The target is 7,8-dihydroneopterin aldolase from Chloroflexota: MYYNIVKKNKVDTIIIEEIELFCIVGVNQWERETPQRILVDLLLETDLSSSIKTDKIANTVNYRDIVKKVSRLVKNSNYKLIESLAGKLADECLGEPLVTGVTVTLKKPGAVRFSKSVGVKIHREK

The starting binder is a 116-residue nanobody: QVQLVESGGGLVRTGGSLRLSCAASGSISSRLVFKWYRQAPGLQREWIATIGSFGEVYYASSVEGRFTGSRENEETVYLYLNNLEPEDTAVYYCEVEDVETYEPYWGQGTQVTVSS

A model of the two together, with the target as the first chain:
Amino acid sequence: MYYNIVKKNKVDTIIIEEIELFCIVGVNQWERETPQRILVDLLLETDLSSSIKTDKIANTVNYRDIVKKVSRLVKNSNYKLIESLAGKLADECLGEPLVTGVTVTLKKPGAVRFSKSVGVKIHREK
Amino acid sequence: QVQLVESGGGLVRTGGSLRLSCAASGSISSRLVFKWYRQAPGLQREWIATIGSFGEVYYASSVEGRFTGSRENEETVYLYLNNLEPEDTAVYYCEVEDVETYEPYWGQGTQVTVSS
Repeated sequence: MYYNIVKKNKVDTIIIEEIELFCIVGVNQWERETPQRILVDLLLETDLSSSIKTDKIANTVNYRDIVKKVSRLVKNSNYKLIESLAGKLADECLGEPLVTGVTVTLKKPGAVRFSKSVGVKIHREK
Repeated sequence: QVQLVESGGGLVRTGGSLRLSCAASGSISSRLVFKWYRQAPGLQREWIATIGSFGEVYYASSVEGRFTGSRENEETVYLYLNNLEPEDTAVYYCEVEDVETYEPYWGQGTQVTVSS
């Protein structure tokens, strides 16, 4: 029996860590009335080979624009579940032409007693 | 321990302005998130603004466009109250949260009274 071994292509990433945002999220009454602090990490899969060679902004992902879009989305959100918000953040990142995949980590620091944070980590590709 | 001192309240006429301040002191080892609340007589405390640890400001819809929050430094924030109306009469409270410990600290409040 012959097996084909497919080597996964290595993918460059852009790292954006610990975006501090405040939004309404959660199901409890007190959570519906006051924004909670969340931390968002984004790992953006993209091919950096062209920007490495040319040193041109047009050939890479504009991470400032992504942070602005993510921030606006979160500020205007009122989801009950953090995974719902994380899913929408992934969709927003994948809307960028040069982004081929994204890993979103969304944490609520100090949300559960005796835990530093609770959160979700999701991965999506085009 | 973190201690908070709110100031800047007072009596002002309709359409007037005030600047509230909140200064944190004590054992501060990390960045602080500041929140402003107000409580009118007989009502529940209402969140009105949050000043994040990097200075980004979030507003309740009831005050957006009239109130402006800013961070002077790591330990002091302001809330500018503009175009005040009698309905803005309340005790204004500052809450601070250390981003590492998550323990909230509250000030004693500063009275804002808006007259006709």

The site spans the target's strand residues Glu20, Phe22 and Arg37, the loop residues Glu18, Thr34 and Pro35, helical Lys75, and Pro109 and Gly110. The nanobody meets it with all three CDR loops and with framework Trp47, which lies against Thr34 and Pro35. Numbering is sequential along each chain, not by an antibody scheme. All structures and binding outcomes here are computed, not measured. Each candidate is compared with its parent, the best design so far.

The first candidate changes glutamate 56 to valine and tyrosine 58 to glutamate in CDR2. Glu56 forms a salt bridge with the target's Lys75, and Tyr58 rests on Phe22 and Lys75. Predicted affinity comes out far behind the parent's, and no reliable pose emerges. Losing a charge pair while placing a carboxylate beside an aromatic ring may be responsible.

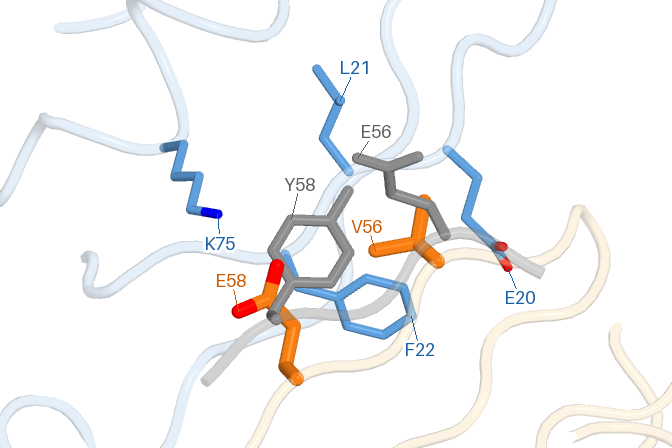
Tyrosine 58 to glutamate and glutamate 56 to valine near the target's Glu20, Phe22 and Lys75, with old side chains gray, new ones orange and target residues blue. Dashes in these pictures mark polar contacts in a single prediction; the description keeps to bonds found in a majority of the models.

The next changes lysine 35 to valine and glutamate 56 to asparagine. Lys35, in CDR1, only grazes the target's Pro35, while Glu56 pairs with Lys75. Carrying these edits, the binder is impaired in predicted binding, and its placement is uncertain. Either the shorter reach at 35 or the lost charge at 56 could matter.

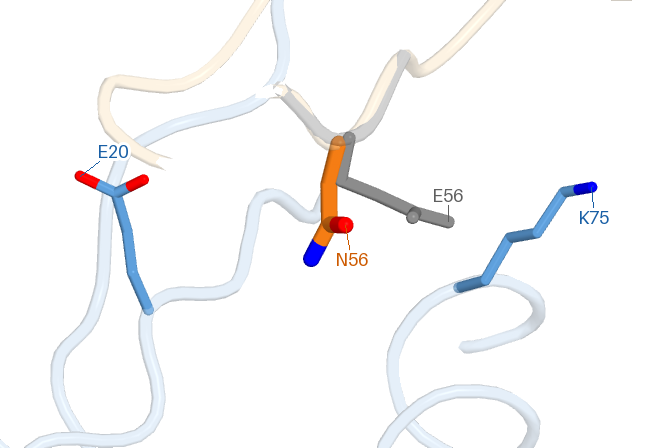
Glutamate 56 to asparagine, with the target's Glu20 and Lys75.

Another candidate changes lysine 35 to arginine, and valine 99 to threonine in CDR3, where Val99 lies against the target's Arg37. Introducing the pair increases computed affinity, and this becomes the parent. Arg35 brushes Phe22 and Thr34 as well as Pro35, and Thr99 stays against Arg37. The broader guanidinium group may fill the space better, or a hydroxyl may suit the charged neighbor at 99.

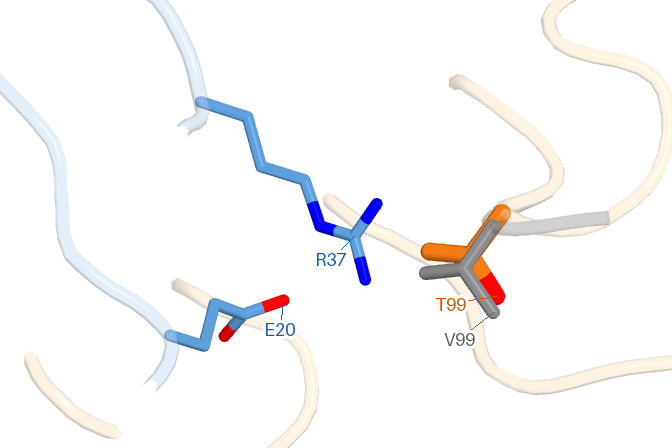
Valine 99 to threonine, with the target's Glu20 and Arg37.

Three edits follow together: arginine 35 to lysine, glutamate 56 to glycine and valine 57 to threonine. Arg35 makes its light contacts, while in this parent neither Glu56 nor Val57 touches the target consistently. All told, the variant is predicted to bind more weakly. Lys35 reaches only Pro35, Gly56 makes no lasting contact, and Thr57 skims Lys75. Arginine's wider reach may be missed, though glycine could also loosen CDR2.

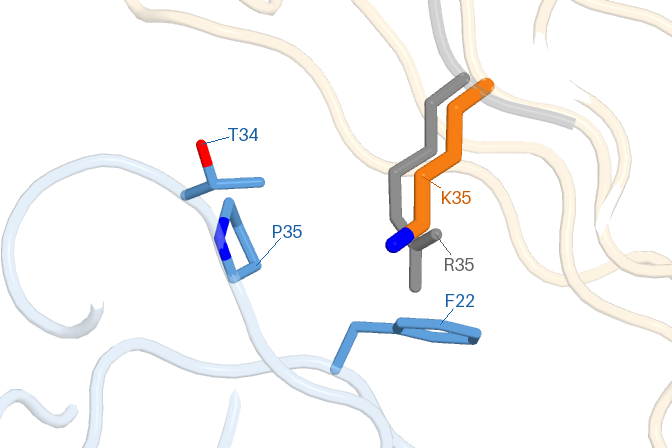
Arginine 35 to lysine, with the target's Phe22, Thr34 and Pro35.

The fifth candidate changes glycine 52 to alanine and serine 53 to asparagine. Gly52 sits lightly against the target's Glu20 and Phe22, and Ser53 makes both backbone and side-chain hydrogen bonds to Glu20. With these edits in place, the binder is expected to bind far more loosely, and modeling yields no dependable complex. Added bulk at this close approach plausibly disturbs the hydrogen bonds.

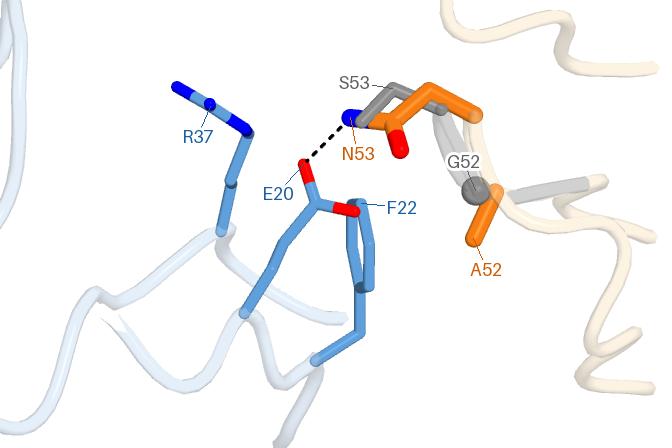
Serine 53 to asparagine and glycine 52 to alanine, with the target's Glu20, Phe22 and Arg37.

A single edit, phenylalanine 54 to arginine, replaces a ring that leans on the target's Glu20. Set against the parent, its predicted affinity comes out behind. Arg54 forms a salt bridge with Glu18 and a hydrogen bond to that residue's backbone. In this parent, the new bonds apparently do not repay the lost packing, perhaps because water competes for charged groups.

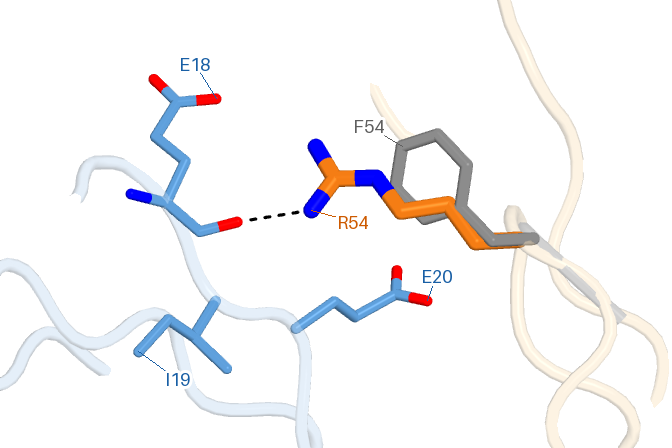
Phenylalanine 54 to arginine, with the target's Glu18, Ile19 and Glu20.

Next come glycine 52 to serine, beside the target's Glu20 and Phe22, and tyrosine 102 to tryptophan, where the CDR3 ring covers Pro109 and Gly110. So edited, the binder is severely impaired in predicted binding and has no trustworthy pose. Both replacements of Gly52 accompany large losses, suggesting little room there, although the larger indole at 102 could also be at fault.

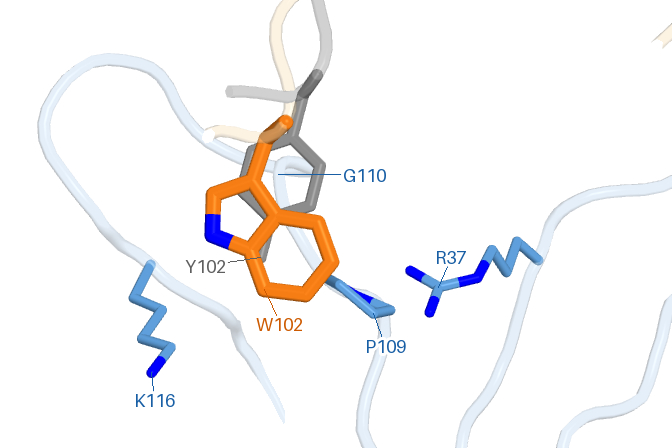
Tyrosine 102 to tryptophan, with the target's Arg37, Pro109, Gly110 and Lys116.

The eighth candidate changes phenylalanine 54 to lysine and threonine 99 to tyrosine, residues that rest on the target's Glu20 and Arg37 respectively. Introducing them sharply decreases computed affinity and leaves the binding geometry unresolved. Tyrosine may be too large for a spot that accepts valine and threonine, and the ring at 54 is lost as well.

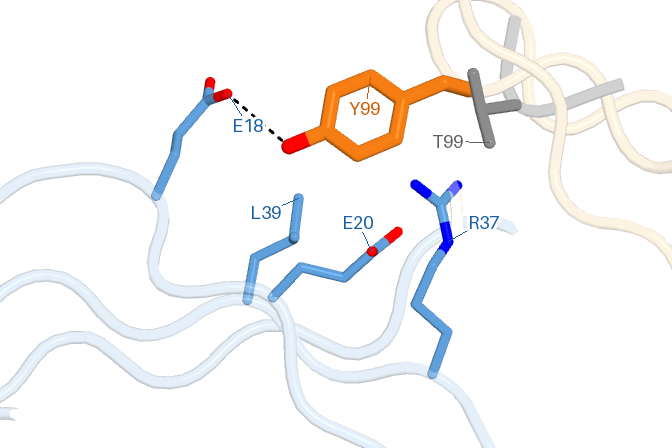
Threonine 99 to tyrosine, with the target's Glu18, Glu20, Arg37 and Leu39.

Threonine 50 to valine and tyrosine 58 to arginine alter two residues that both lie on the target's Phe22. All told, this variant is predicted to bind about as strongly as the parent, which is retained. Val50 keeps the Phe22 contact. Arg58 lies along Phe22, Pro35 and Lys75 and hydrogen-bonds to the backbones of Phe22 and Lys75, while the binder's Glu64 gains a salt bridge with Lys75. Stripping water from arginine may offset these gains, but the contacts alone do not explain the tie.

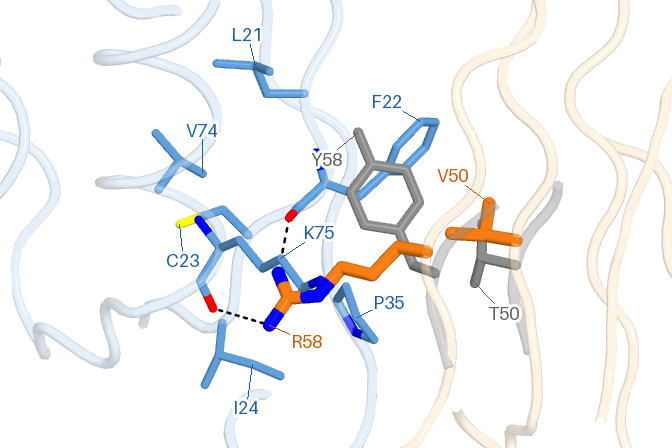
Tyrosine 58 to arginine and threonine 50 to valine, with target residues including Phe22, Pro35 and Lys75.

Arginine 35 to asparagine, made alone, shortens the side chain that brushes the target's Phe22, Thr34 and Pro35. The resulting binder is expected to bind far more loosely and cannot be placed with confidence. Light as its contacts are, the long, positive side chain appears important, whether for reaching the target or supporting the binder's own surface.

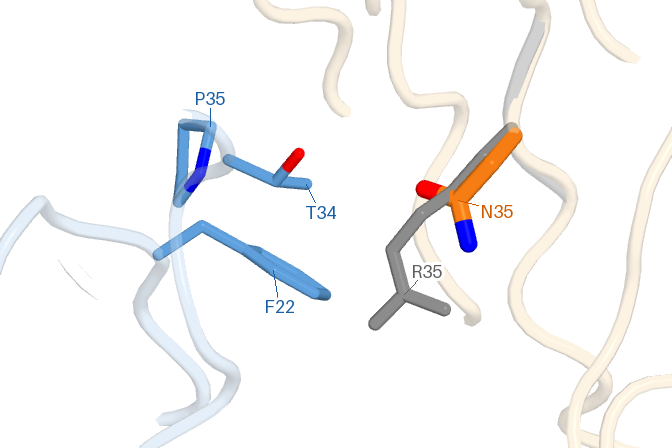
Arginine 35 to asparagine, laid onto the parent's pose, with the target's Phe22, Thr34 and Pro35.

Threonine 50 to valine, at the target's Phe22, now joins serine 53 to threonine, at the residue hydrogen-bonded to Glu20. Predicted affinity comes out ahead, and both edits are carried forward. Val50 stays on Phe22, Thr53 keeps both hydrogen bonds while also packing against Glu20, and the binder's Glu64 again pairs with Lys75. Each edit adds nonpolar surface without sacrificing a bond to the target, a likely source of the gain.

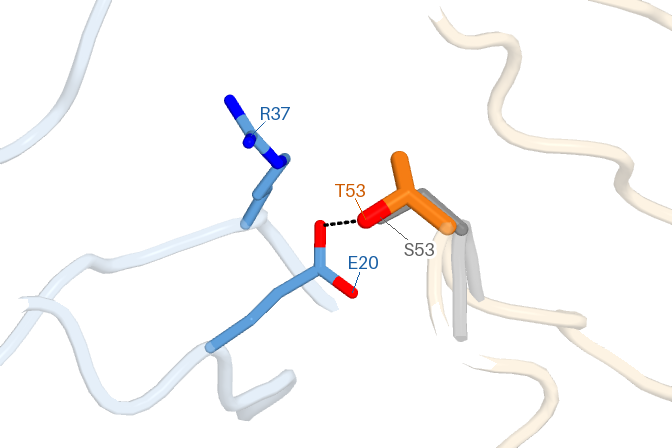
Serine 53 to threonine, with the target's Glu20 and Arg37.

The twelfth candidate combines phenylalanine 54 to arginine, glutamate 56 to asparagine and tyrosine 102 to histidine. Phe54 leans on the target's Glu20, Glu56 has no stable partner, and Tyr102 covers Pro109 and Gly110. Carrying all three, the binder is improved in predicted binding and becomes the parent. Arg54 makes both bonds to Glu18, Asn56 hydrogen-bonds to the backbone of Glu20, and His102 preserves the ring contact. Removing an idle negative charge near an acidic patch may help. Since Arg54 fared worse alone, either its context matters or the other edits outweigh its cost.

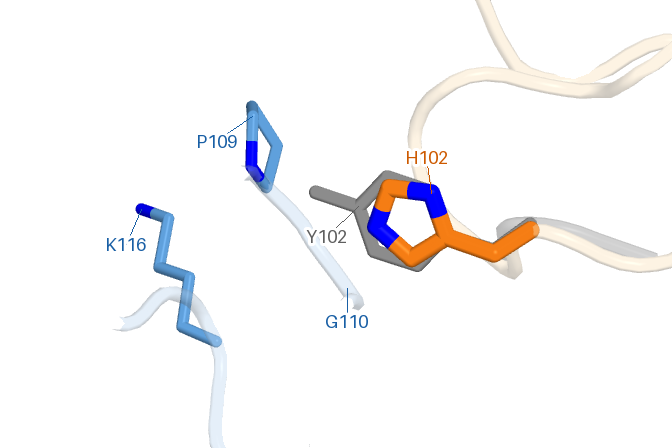
Tyrosine 102 to histidine, with the target's Pro109, Gly110 and Lys116.

Valine 50 to threonine and threonine 53 to serine restore two starting residues. Val50 now touches the target's Phe22 and Pro35, and Thr53 bonds and packs with Glu20. Introducing the pair decreases computed affinity. Thr50 reaches only Phe22, and Ser53 keeps its bonds but loses the packing. The binder's Arg35 and Asn56 also lose their hydrogen bonds to the backbones of Pro35 and Glu20, suggesting that snug packing holds neighboring polar groups in position.

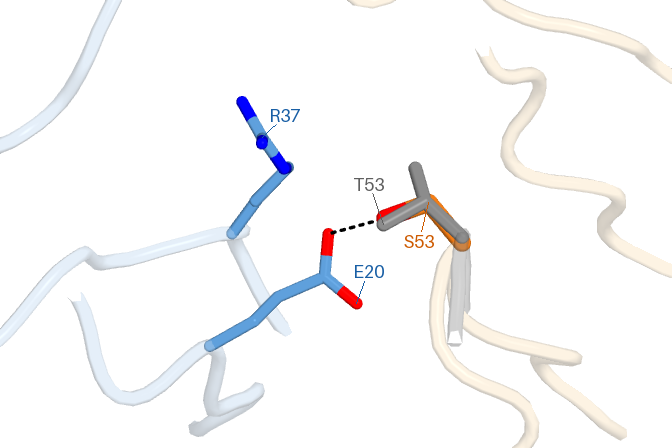
Threonine 53 to serine, with the target's Glu20 and Arg37.

Tyrosine 58 to isoleucine exchanges the ring resting on the target's Phe22 for a branched aliphatic group. All told, the variant is predicted to bind more strongly, and it becomes the parent. Ile58 packs against both Phe22 and Pro35. This isolated edit suggests that a compact hydrophobic shape fits the two rings better than a flat phenol does.

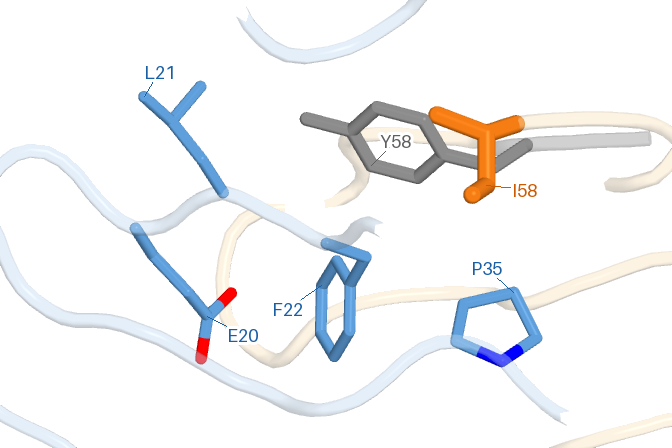
Tyrosine 58 to isoleucine, with the target's Glu20, Leu21, Phe22 and Pro35.

A further candidate changes valine 50 to phenylalanine, against the target's Phe22 and Pro35, and threonine 99 to glutamate, against Arg37. With these edits, the binder is expected to bind far more loosely, and no convincing pose is found. Phenylalanine may overfill the space at 50, and glutamate, despite its complementary charge, may fit poorly at 99.

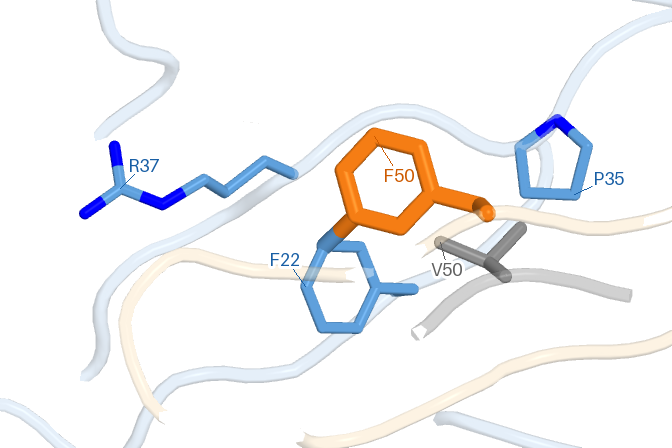
Valine 50 to phenylalanine, with the target's Phe22, Pro35 and Arg37.

The best design overall is the Ile58 candidate: QVQLVESGGGLVRTGGSLRLSCAASGSISSRLVFRWYRQAPGLQREWIAVIGTRGNVIYASSVEGRFTGSRENEETVYLYLNNLEPEDTAVYYCEVEDTETHEPYWGQGTQVTVSS

It differs from the start at Arg35, Val50, Thr53, Arg54, Asn56, Ile58, Thr99 and His102. Its predicted binding is far stronger, and its interface is modeled with confidence.

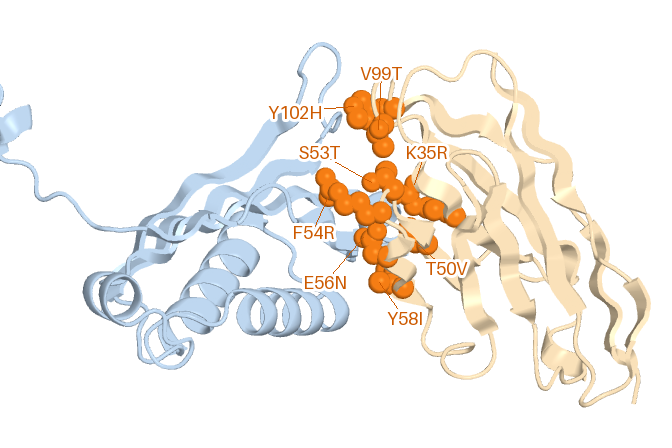
The final complex, with the target pale blue, the binder pale orange and side chains that differ from the start as orange spheres.

The predictions favor a closely fitted hydrophobic surface over the target's Phe22 and Pro35, supplied by the binder's Val33, Trp47, Val50 and Ile58. Beside it, they favor long Arg35, bonded to the Pro35 backbone, while Tyr37 bonds to Thr34. The target's Glu20 is best met by the small, neutral hydrogen-bonding residues Thr53 and Asn56, with glycine kept at 52. At the edges, Thr99 rests on Arg37, a modest ring at 102 covers Pro109 and Gly110, and Glu64 pairs with Lys75. Arg54 pairs with Glu18 but is favored only in combination.

The clearest change to avoid is asparagine at 35. Evidence from combined edits also argues against larger residues at 50, 52, 99 and 102, asparagine at 53 and glutamate at 58. In these models, close fit is a better guide than added charge pairs.